# Varying a minibinder against a phage virion morphogenesis protein

The target is a phage virion morphogenesis protein from Gammaproteobacteria.

Target sequence: MAGATLSFNSQSALDALLNLEAKLDNPAPMFAEMGEELLDIHQARFDAQISPEGVPWTPLQPWYRDSKPRNQEKILTLDGTLRNTLRYQVRATELLFGTDRPYGAAHHFGAIIKPKTAQALNVGGRLVKKVELPARPWLGLSNADGVLLIDIARSYLQAQ

Starting binder: DDDDDDDNKKFLSSLIKSNGDFIRVPEELKKDYIRIIIFVGDKEVMVLAIKKKELIKLIKKLQ

Predicted structure:
């Protein structure tokens, strides 16, 4: 199959390959660096208020923006809490990144919120029969972000 | 040279955008993969998975 590889130095090439595979059997340092990069990427995305593909988030409705006591122009923040809940966790075979806050999911995917028992919802002092949250994707990776993660893997594997 | 890099980036981009339909890796095979899971609430937004051997091949092609 790989005749050219065998003709040059198959044992030394095999040892190098096994060493690279062994490094990927201990991926924790690589995942930690990827986790920190993911945090930086998403904090910048919050600051710019854009999707992973760079599309600006849908603006707030004027009545809702004007009802906020502060951060009137900041979408997806009431006091900065959502962006501060981003975390990563390194596991043996996987890197987890995100937040468990349901509010983040409602904004990411969009939602229609209606009162369950009350006659209306109270949103910033305004009574409404429903709230429609447009989808504002804020979690995820662009193609360029994916390349950055592959570059981290390359650096990890090429470190002696 | 640049053509090979572009092909690899297009392949990885295809993997990165495959959420929801991303191939589920059985538990007994997870040790053969590098997986990155992006989640919000109890939902997966994106799952990147690549076999360790394929990642090594990709990185060697980029040299």
């Amino acid at each position: 199959m790989a005749g050219a590889t065998l003709s040059f130095n198959s044992q030394s090439a095999l040892d190098a390959l096994l060493n690279l595979e062994a490094k990927l059997d201990n991926p924790a340092p690589m995942f930690a660096e990827m986790g920190e990069e993911l945090l930086d990427i998403h904090q910048a995305r919050f600051d710019a208020q854009i999707s992973p593909e760079g599309v600006p988030w849908t603006p707030l409705q004027p009545w809702y923006r004007d009802s906020k006591p502060r951060n009137q122009e900041k979408i997806l923040t009431l006091d900065g809490t959502l962006r501060n809940t981003l975390r990563y966790q390194v596991r043996a075979t996987e890197l987890l990144f995100g937040t468990d806050r349901p509010y983040g999911a409602a904004h990411h995917f969009g939602a229609i919120i209606k009162p369950k028992t009350a006659q209306a919802l109270n949103v910033g002092g305004r009574l409404v029969k429903k709230v429609e949250l447009p989808a504002r994707p804020w979690l995820g990776l662009s193609n360029a972000d994916g390349v950055l993660l592959i570059d981290i893997a390359r650096s990890y594997l090429q470190a002696q | 040279d640049d053509d090979d890099d572009d092909d690899n980036k297009k392949f990885l981009s295809s993997l990165i955008k495959s959420n929801g339909d991303f191939i589920r890796v059985p538990e007994e095979l997870k040790k053969d993969y590098i997986r990155i899971i992006i989640f919000v609430g109890d939902k997966e937004v994106m799952v990147l998975a690549i076999k360790k051997k394929e990642l090594i091949k990709l990185i060697k092609k980029l040299q």

All structures and binding effects here were predicted from computer models of the interface, not measured.

## The first helix and the paired strands

Step 1 was S13G+I16A. Binder S13 had hydrogen-bonded to target N143, while I16 grazed target L141, S142 and G146. After these swaps, the binder was predicted to bind much as before. Neither smaller residue kept a steady contact, suggesting that the originals contributed little. The starting design remained the parent.

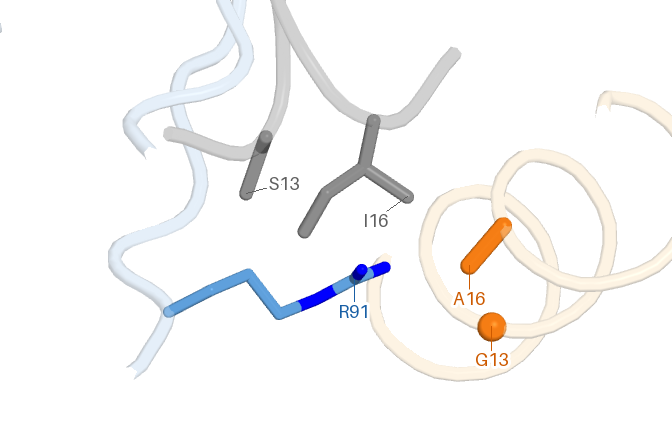
I16A and S13G near target R91, with the old binder overlaid on the new pose; old side chains are gray, new ones orange and target residues blue. Only one of the repeated predictions is pictured each time, with dashes for its possible hydrogen bonds; a bond that most other predictions lack is treated as absent in the text.

Step 2 was G41Q+V45I+K60V. Binder G41 had a backbone hydrogen bond to target T99, V45 lay against target H108 and L139, and K60 brushed target L17 and L20. The variant was predicted to perform on par with the parent, which stayed. Q41 kept the bond and reached target P102, and I45 added target F109. Binder V60, I38 and V40 gave up contacts, so gains and losses may have cancelled.

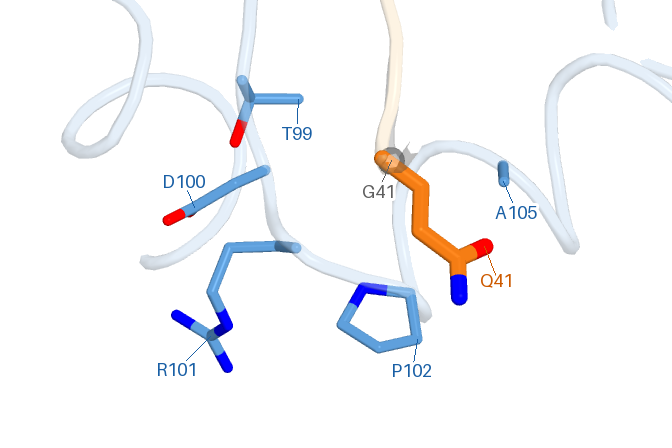
G41Q beside target T99, D100, R101, P102 and A105.

Step 3 was I38H+G41T+L62D. Binder I38 had rested on target L139, G140 and L141, G41 bonded to target T99, and L62 skimmed target I150 and R154. Following these swaps, the binder was expected to bind far less tightly. Its pose shifted: H38 had no steady partner and T41 lost the backbone bond, although D62 formed a salt bridge with target R154. Polar histidine plausibly suited that greasy patch poorly, but its effect was not isolated.

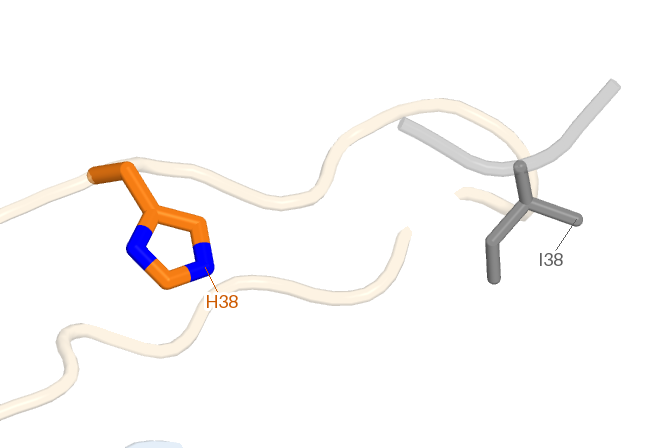
I38H, with the old binder overlaid on the new pose and no target residue near enough to draw.

Step 4 was S13M+F39E. Binder S13 had bonded to target N143, and F39 lay along target L96 to T99, with backbone bonds to F97 and T99. With these swaps, the binder was predicted to bind tighter, and it became the parent. M13 spread over target N143, G146 and I150, and binder K9 gained a salt bridge to target D151. E39 kept the backbone bonds without the ring's packing. A better-seated first helix may explain the gain, though neither swap was tested alone.

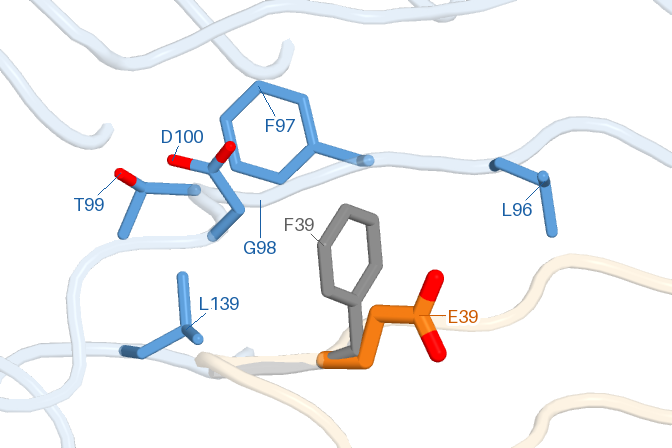
F39E alongside target L96 to D100 and L139.

## The C-terminal helix and the binder's sheet

Step 5 was L48V+L55Y. Both leucines had made only light contact, binder L48 with target L141 and L149, and L55 with target L24. Against the target, this variant was predicted to do far worse than the parent. Y55 pressed against target L24 and A153, but V48 lost touch and binder K9 slipped off target V147, I150 and D151. Resizing these side chains may have disturbed how the binder's helices sat.

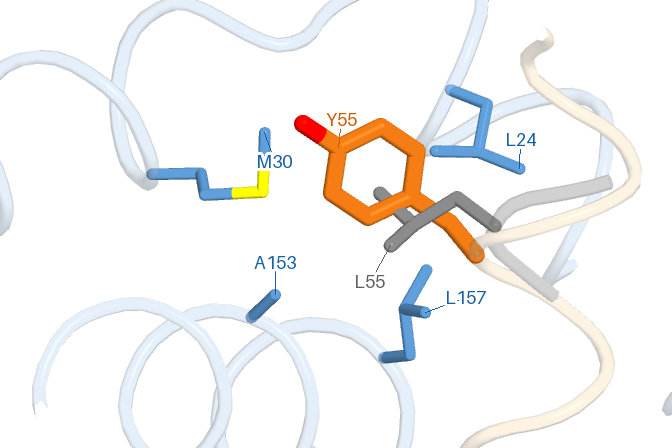
L55Y among target L24, M30, A153 and L157.

Step 6 was K17R+I56L. Binder K17 had hydrogen-bonded to target N143 and the backbone of target L141, while I56 nestled against target L20, E21 and L24. The modelled binding became far weaker. R17 lost the L141 bond, L56 lost E21, and binder K10 left target N143 and A144. Both swaps conserved chemistry, so side-chain shape probably mattered at one or both sites.

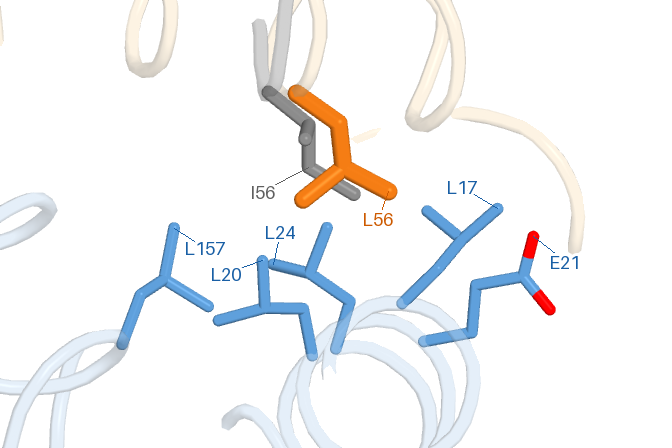
I56L facing target L17, L20, E21, L24 and L157.

Step 7 was I36M+E39D+K53S. Binder I36 had touched target L95, E39 paired with the backbone of target F97 and T99, and K53 leaned on target E21. Afterwards, the binder was predicted to bind far more loosely. It could not be placed reliably, so contacts offer no explanation. Methionine and aspartate favor strands less than the residues they replaced, which might have weakened the pairing.

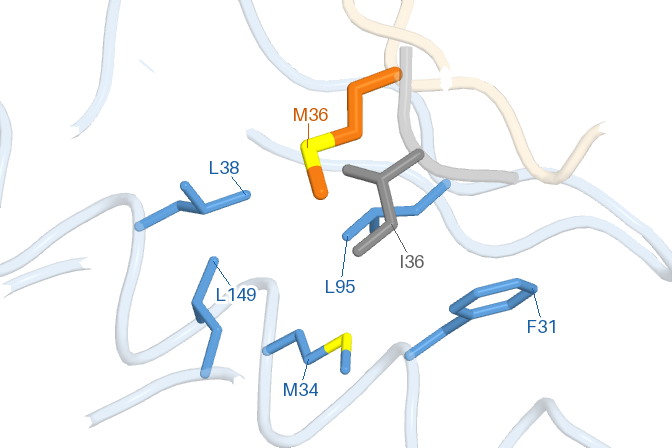
I36M with target F31, M34, L38, L95 and L149.

## Around the target's C-terminal helix and strand edge

Step 8 was K9A+K30Y. Binder K9 had lain across target V147 and I150 and salt-bridged to D151, though close to the like-charged R154. Binder K30 grazed target T93 and E94. The variant was predicted to perform worse than the parent. A9 and Y30 made only glancing contacts, and binder M13 lost target I150. Alanine was probably too short to replace lysine's packing, although K30Y may have contributed.

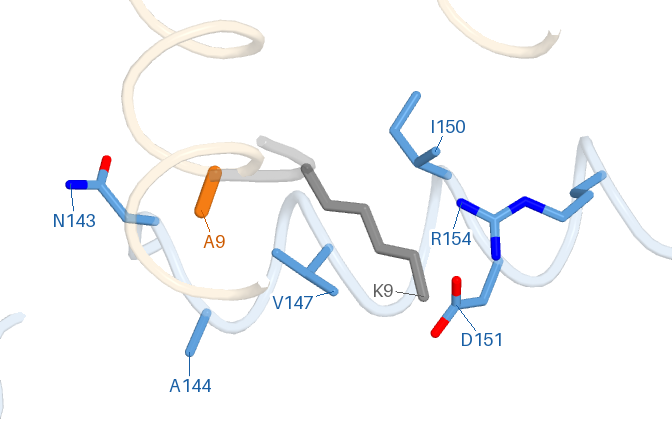
K9A opposite target N143, V147, I150, D151 and R154.

Step 9 was K30D+V45A+L55Y. Binder V45 had sat against target H108 and L139, while K30 brushed target T93 and E94, and L55 brushed target L24. Following these swaps, the binder was expected to hold far less tightly, and no trustworthy pose emerged. L55Y had now appeared in two poor variants, but shrinking V45 or placing an acid near target E94 could also have been responsible.

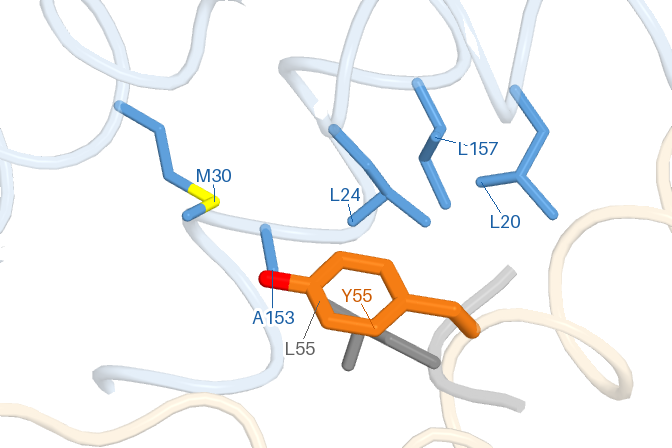
L55Y with target L20, L24, M30, A153 and L157.

Step 10 was L12F+R35L. Binder L12 had rested on target I150, and R35 had a salt bridge to target E94 and a backbone bond to target L95. After this pair, the binder was predicted to bind more loosely. L35 kept the backbone bond but could not pair charges, F12 only skimmed I150, and binder K9 lost its bridge to target D151. The missing salt bridges are a plausible cause.

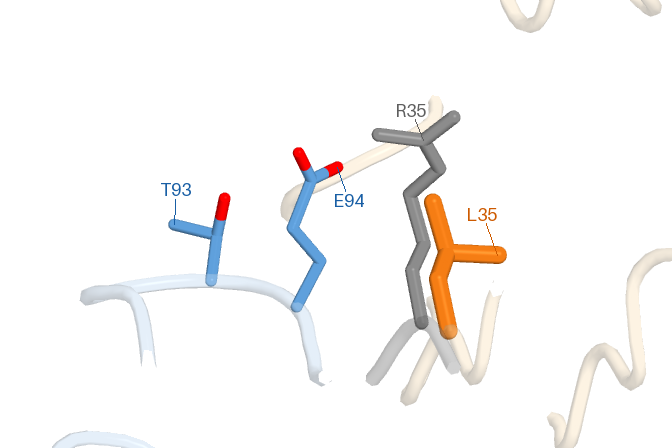
R35L beside target T93 and E94.

Step 11 was M13S+K17G+E39F. Binder M13 had covered target N143, G146 and I150, K17 bonded to target L141 and N143, and E39 paired with target F97 and T99. Predicted performance fell below the parent's. F39 regained its packing along the target strand, but S13 and G17 held nothing steadily, and binder K9 left target I150 and D151. The ring apparently could not make up for a looser first helix and loop.

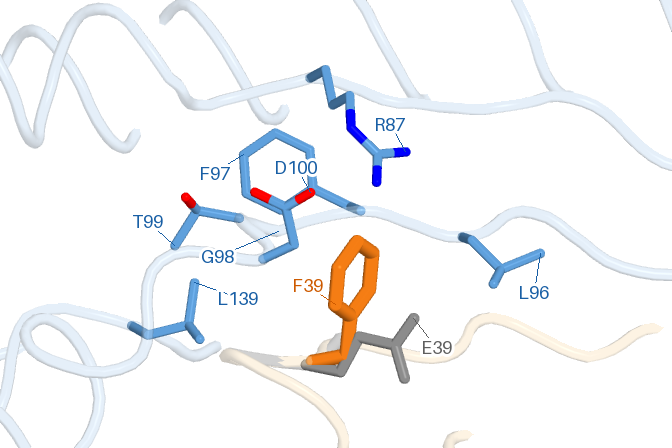
E39F with target R87, L96 to D100 and L139.

Step 12 was N8M+K9M+L12F. Binder N8 had no steady partner, K9 spanned target V147, I150 and D151, and L12 touched target I150. Following these swaps, the binder was expected to bind more tightly, and it became the parent. M8 took over V147, I150 and D151, M9 met target N143 and V147, and F12 settled on target L141, N143 and G146. Binder F11 also reached I150. A broader nonpolar face probably outweighed the lost K9 salt bridge. Since L12F also appeared in the step 10 variant, which was predicted to be weaker, its value may depend on the accompanying swaps.

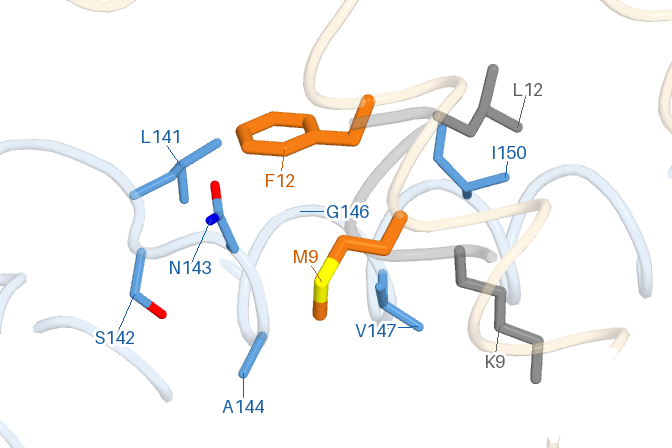
K9M and L12F against target L141, N143, G146, V147 and I150.

## The flanking helices and the sheet between them

Step 13 was D5E+L48E+L62N. Binder D5 had grazed target V147, L48 grazed target L141, and L62 lay against target R154. With these swaps, the binder was expected to bind far more loosely. E5 and E48 had no steady partners, N62 hardly reached R154, and binder D4 lost its salt bridge to that arginine. A charge at position 48, in hydrophobic surroundings, may have been especially costly.

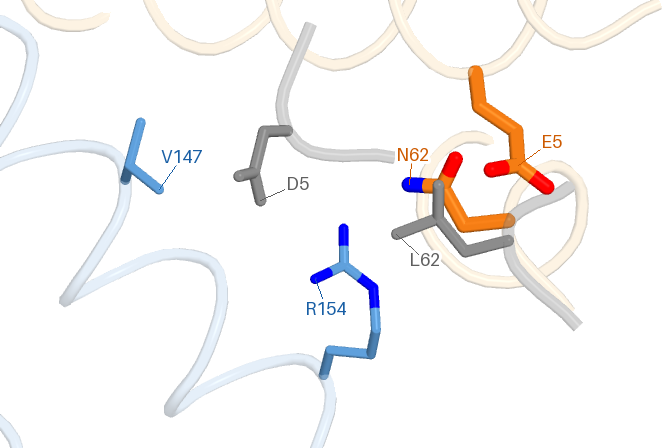
L62N and D5E near target V147 and R154.

Step 14 was F12N+I59H. Binder F12 had covered target L141, N143 and G146, and I59 sat against target R154, L157 and Q158. The variant was predicted to fare far worse than the parent. N12 made no steady contact, H59 traded R154 for target L20, and binder M8 left target V147 and I150. More polar side chains probably loosened both helices.

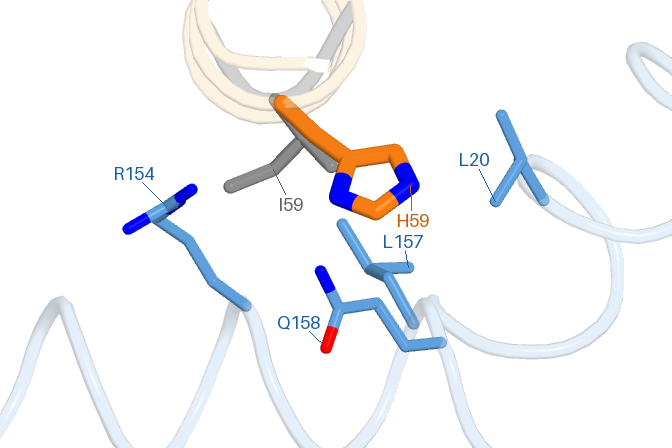
I59H among target L20, R154, L157 and Q158.

Step 15 was F12Y+I34D+I56L. Binder F12 had lain on target L141, N143 and G146, I34 on target P27 and F31, and I56 on target L20, E21 and L24. The expected binding was far weaker, and the pose was uncertain. Aspartate facing proline and phenylalanine is a natural suspect, but I56L had also been in the poor step 6 variant, and tyrosine's hydroxyl was not tested separately.

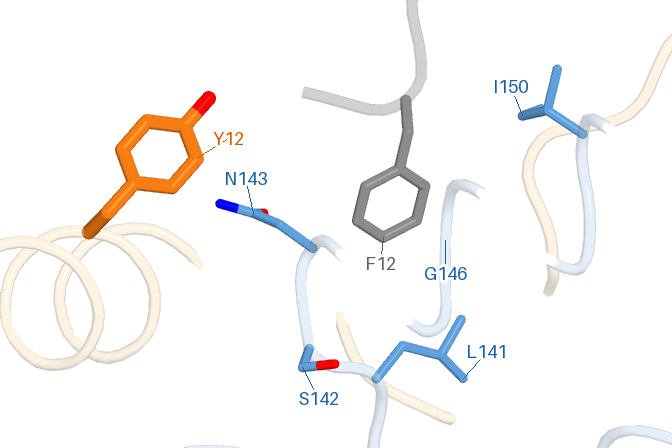
F12Y overlaid on the parent's pose, near target L141, S142, N143, G146 and I150.

Step 16 was I36Y+E39M. Binder I36 had fitted against target M34 and L95, while E39 paired with the backbone of target F97 and T99. After these swaps, the computed binding was far looser. With no dependable pose, the cause is unclear, though tyrosine may have been too bulky for the isoleucine's site.

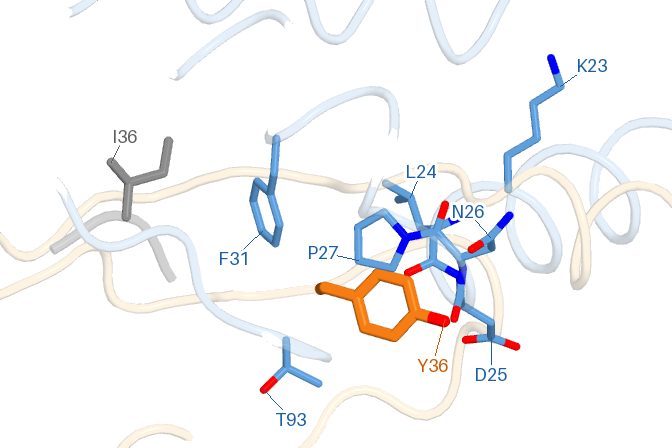
I36Y overlaid on the parent's pose, with target K23 to P27, F31 and T93.

Step 17 was F12N+E39R+K60M. Binder F12 had contacted target L141, N143 and G146, E39 paired with target F97 and T99, and K60 leaned on target L20. Predicted performance was far below the parent's. R39 kept the backbone bonds and M60 moved to target L17. As in step 14, N12 lost contact and binder M8 left target V147 and I150, suggesting that the ring helped seat the whole helix.

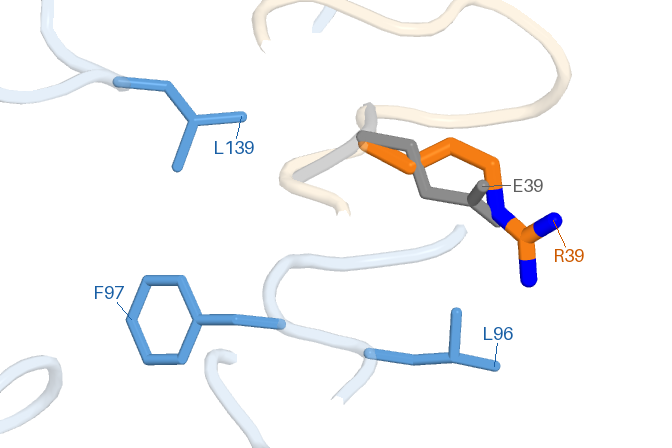
E39R beside target L96, F97 and L139.

## The whole interface

The best design came from step 12 and carried N8M+K9M+L12F+S13M+F39E. Its interface was modelled with confidence, and it was predicted to bind far better than the start.

Final binder: DDDDDDDMMKFFMSLIKSNGDFIRVPEELKKDYIRIIIEVGDKEVMVLAIKKKELIKLIKKLQ

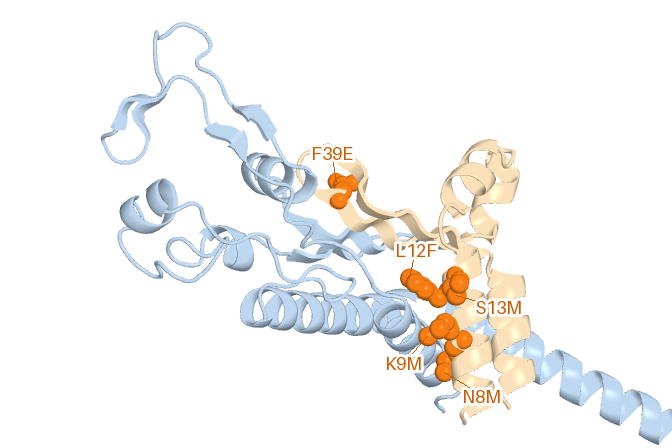
The final complex, with the target pale blue, the binder pale orange and the changed side chains as orange spheres.

The predictions favor a binder strand, residues 35 to 41, paired through its backbone with target T93 to T99. Binder I34, I36, I38, V40 and V45 supply branched hydrophobic packing, and R35 complements target E94. Position 39 kept its backbone bonds as phenylalanine, glutamate or arginine, and did not need a ring.

On the first helix, they favor long nonpolar side chains at binder positions 8, 9 and 13, with phenylalanine at 11 and 12, covering target L141 to D151. On the C-terminal helix, they favor keeping aliphatic L55, I56, I59 and L62 against target L20, L24, R154 and L157.

Predicted binding fell in variants with polar residues at binder positions 12, 34, 38, 48 or 59, tyrosine at 36 or 55, or leucine at 56. These are best avoided, though each was tested only alongside other swaps.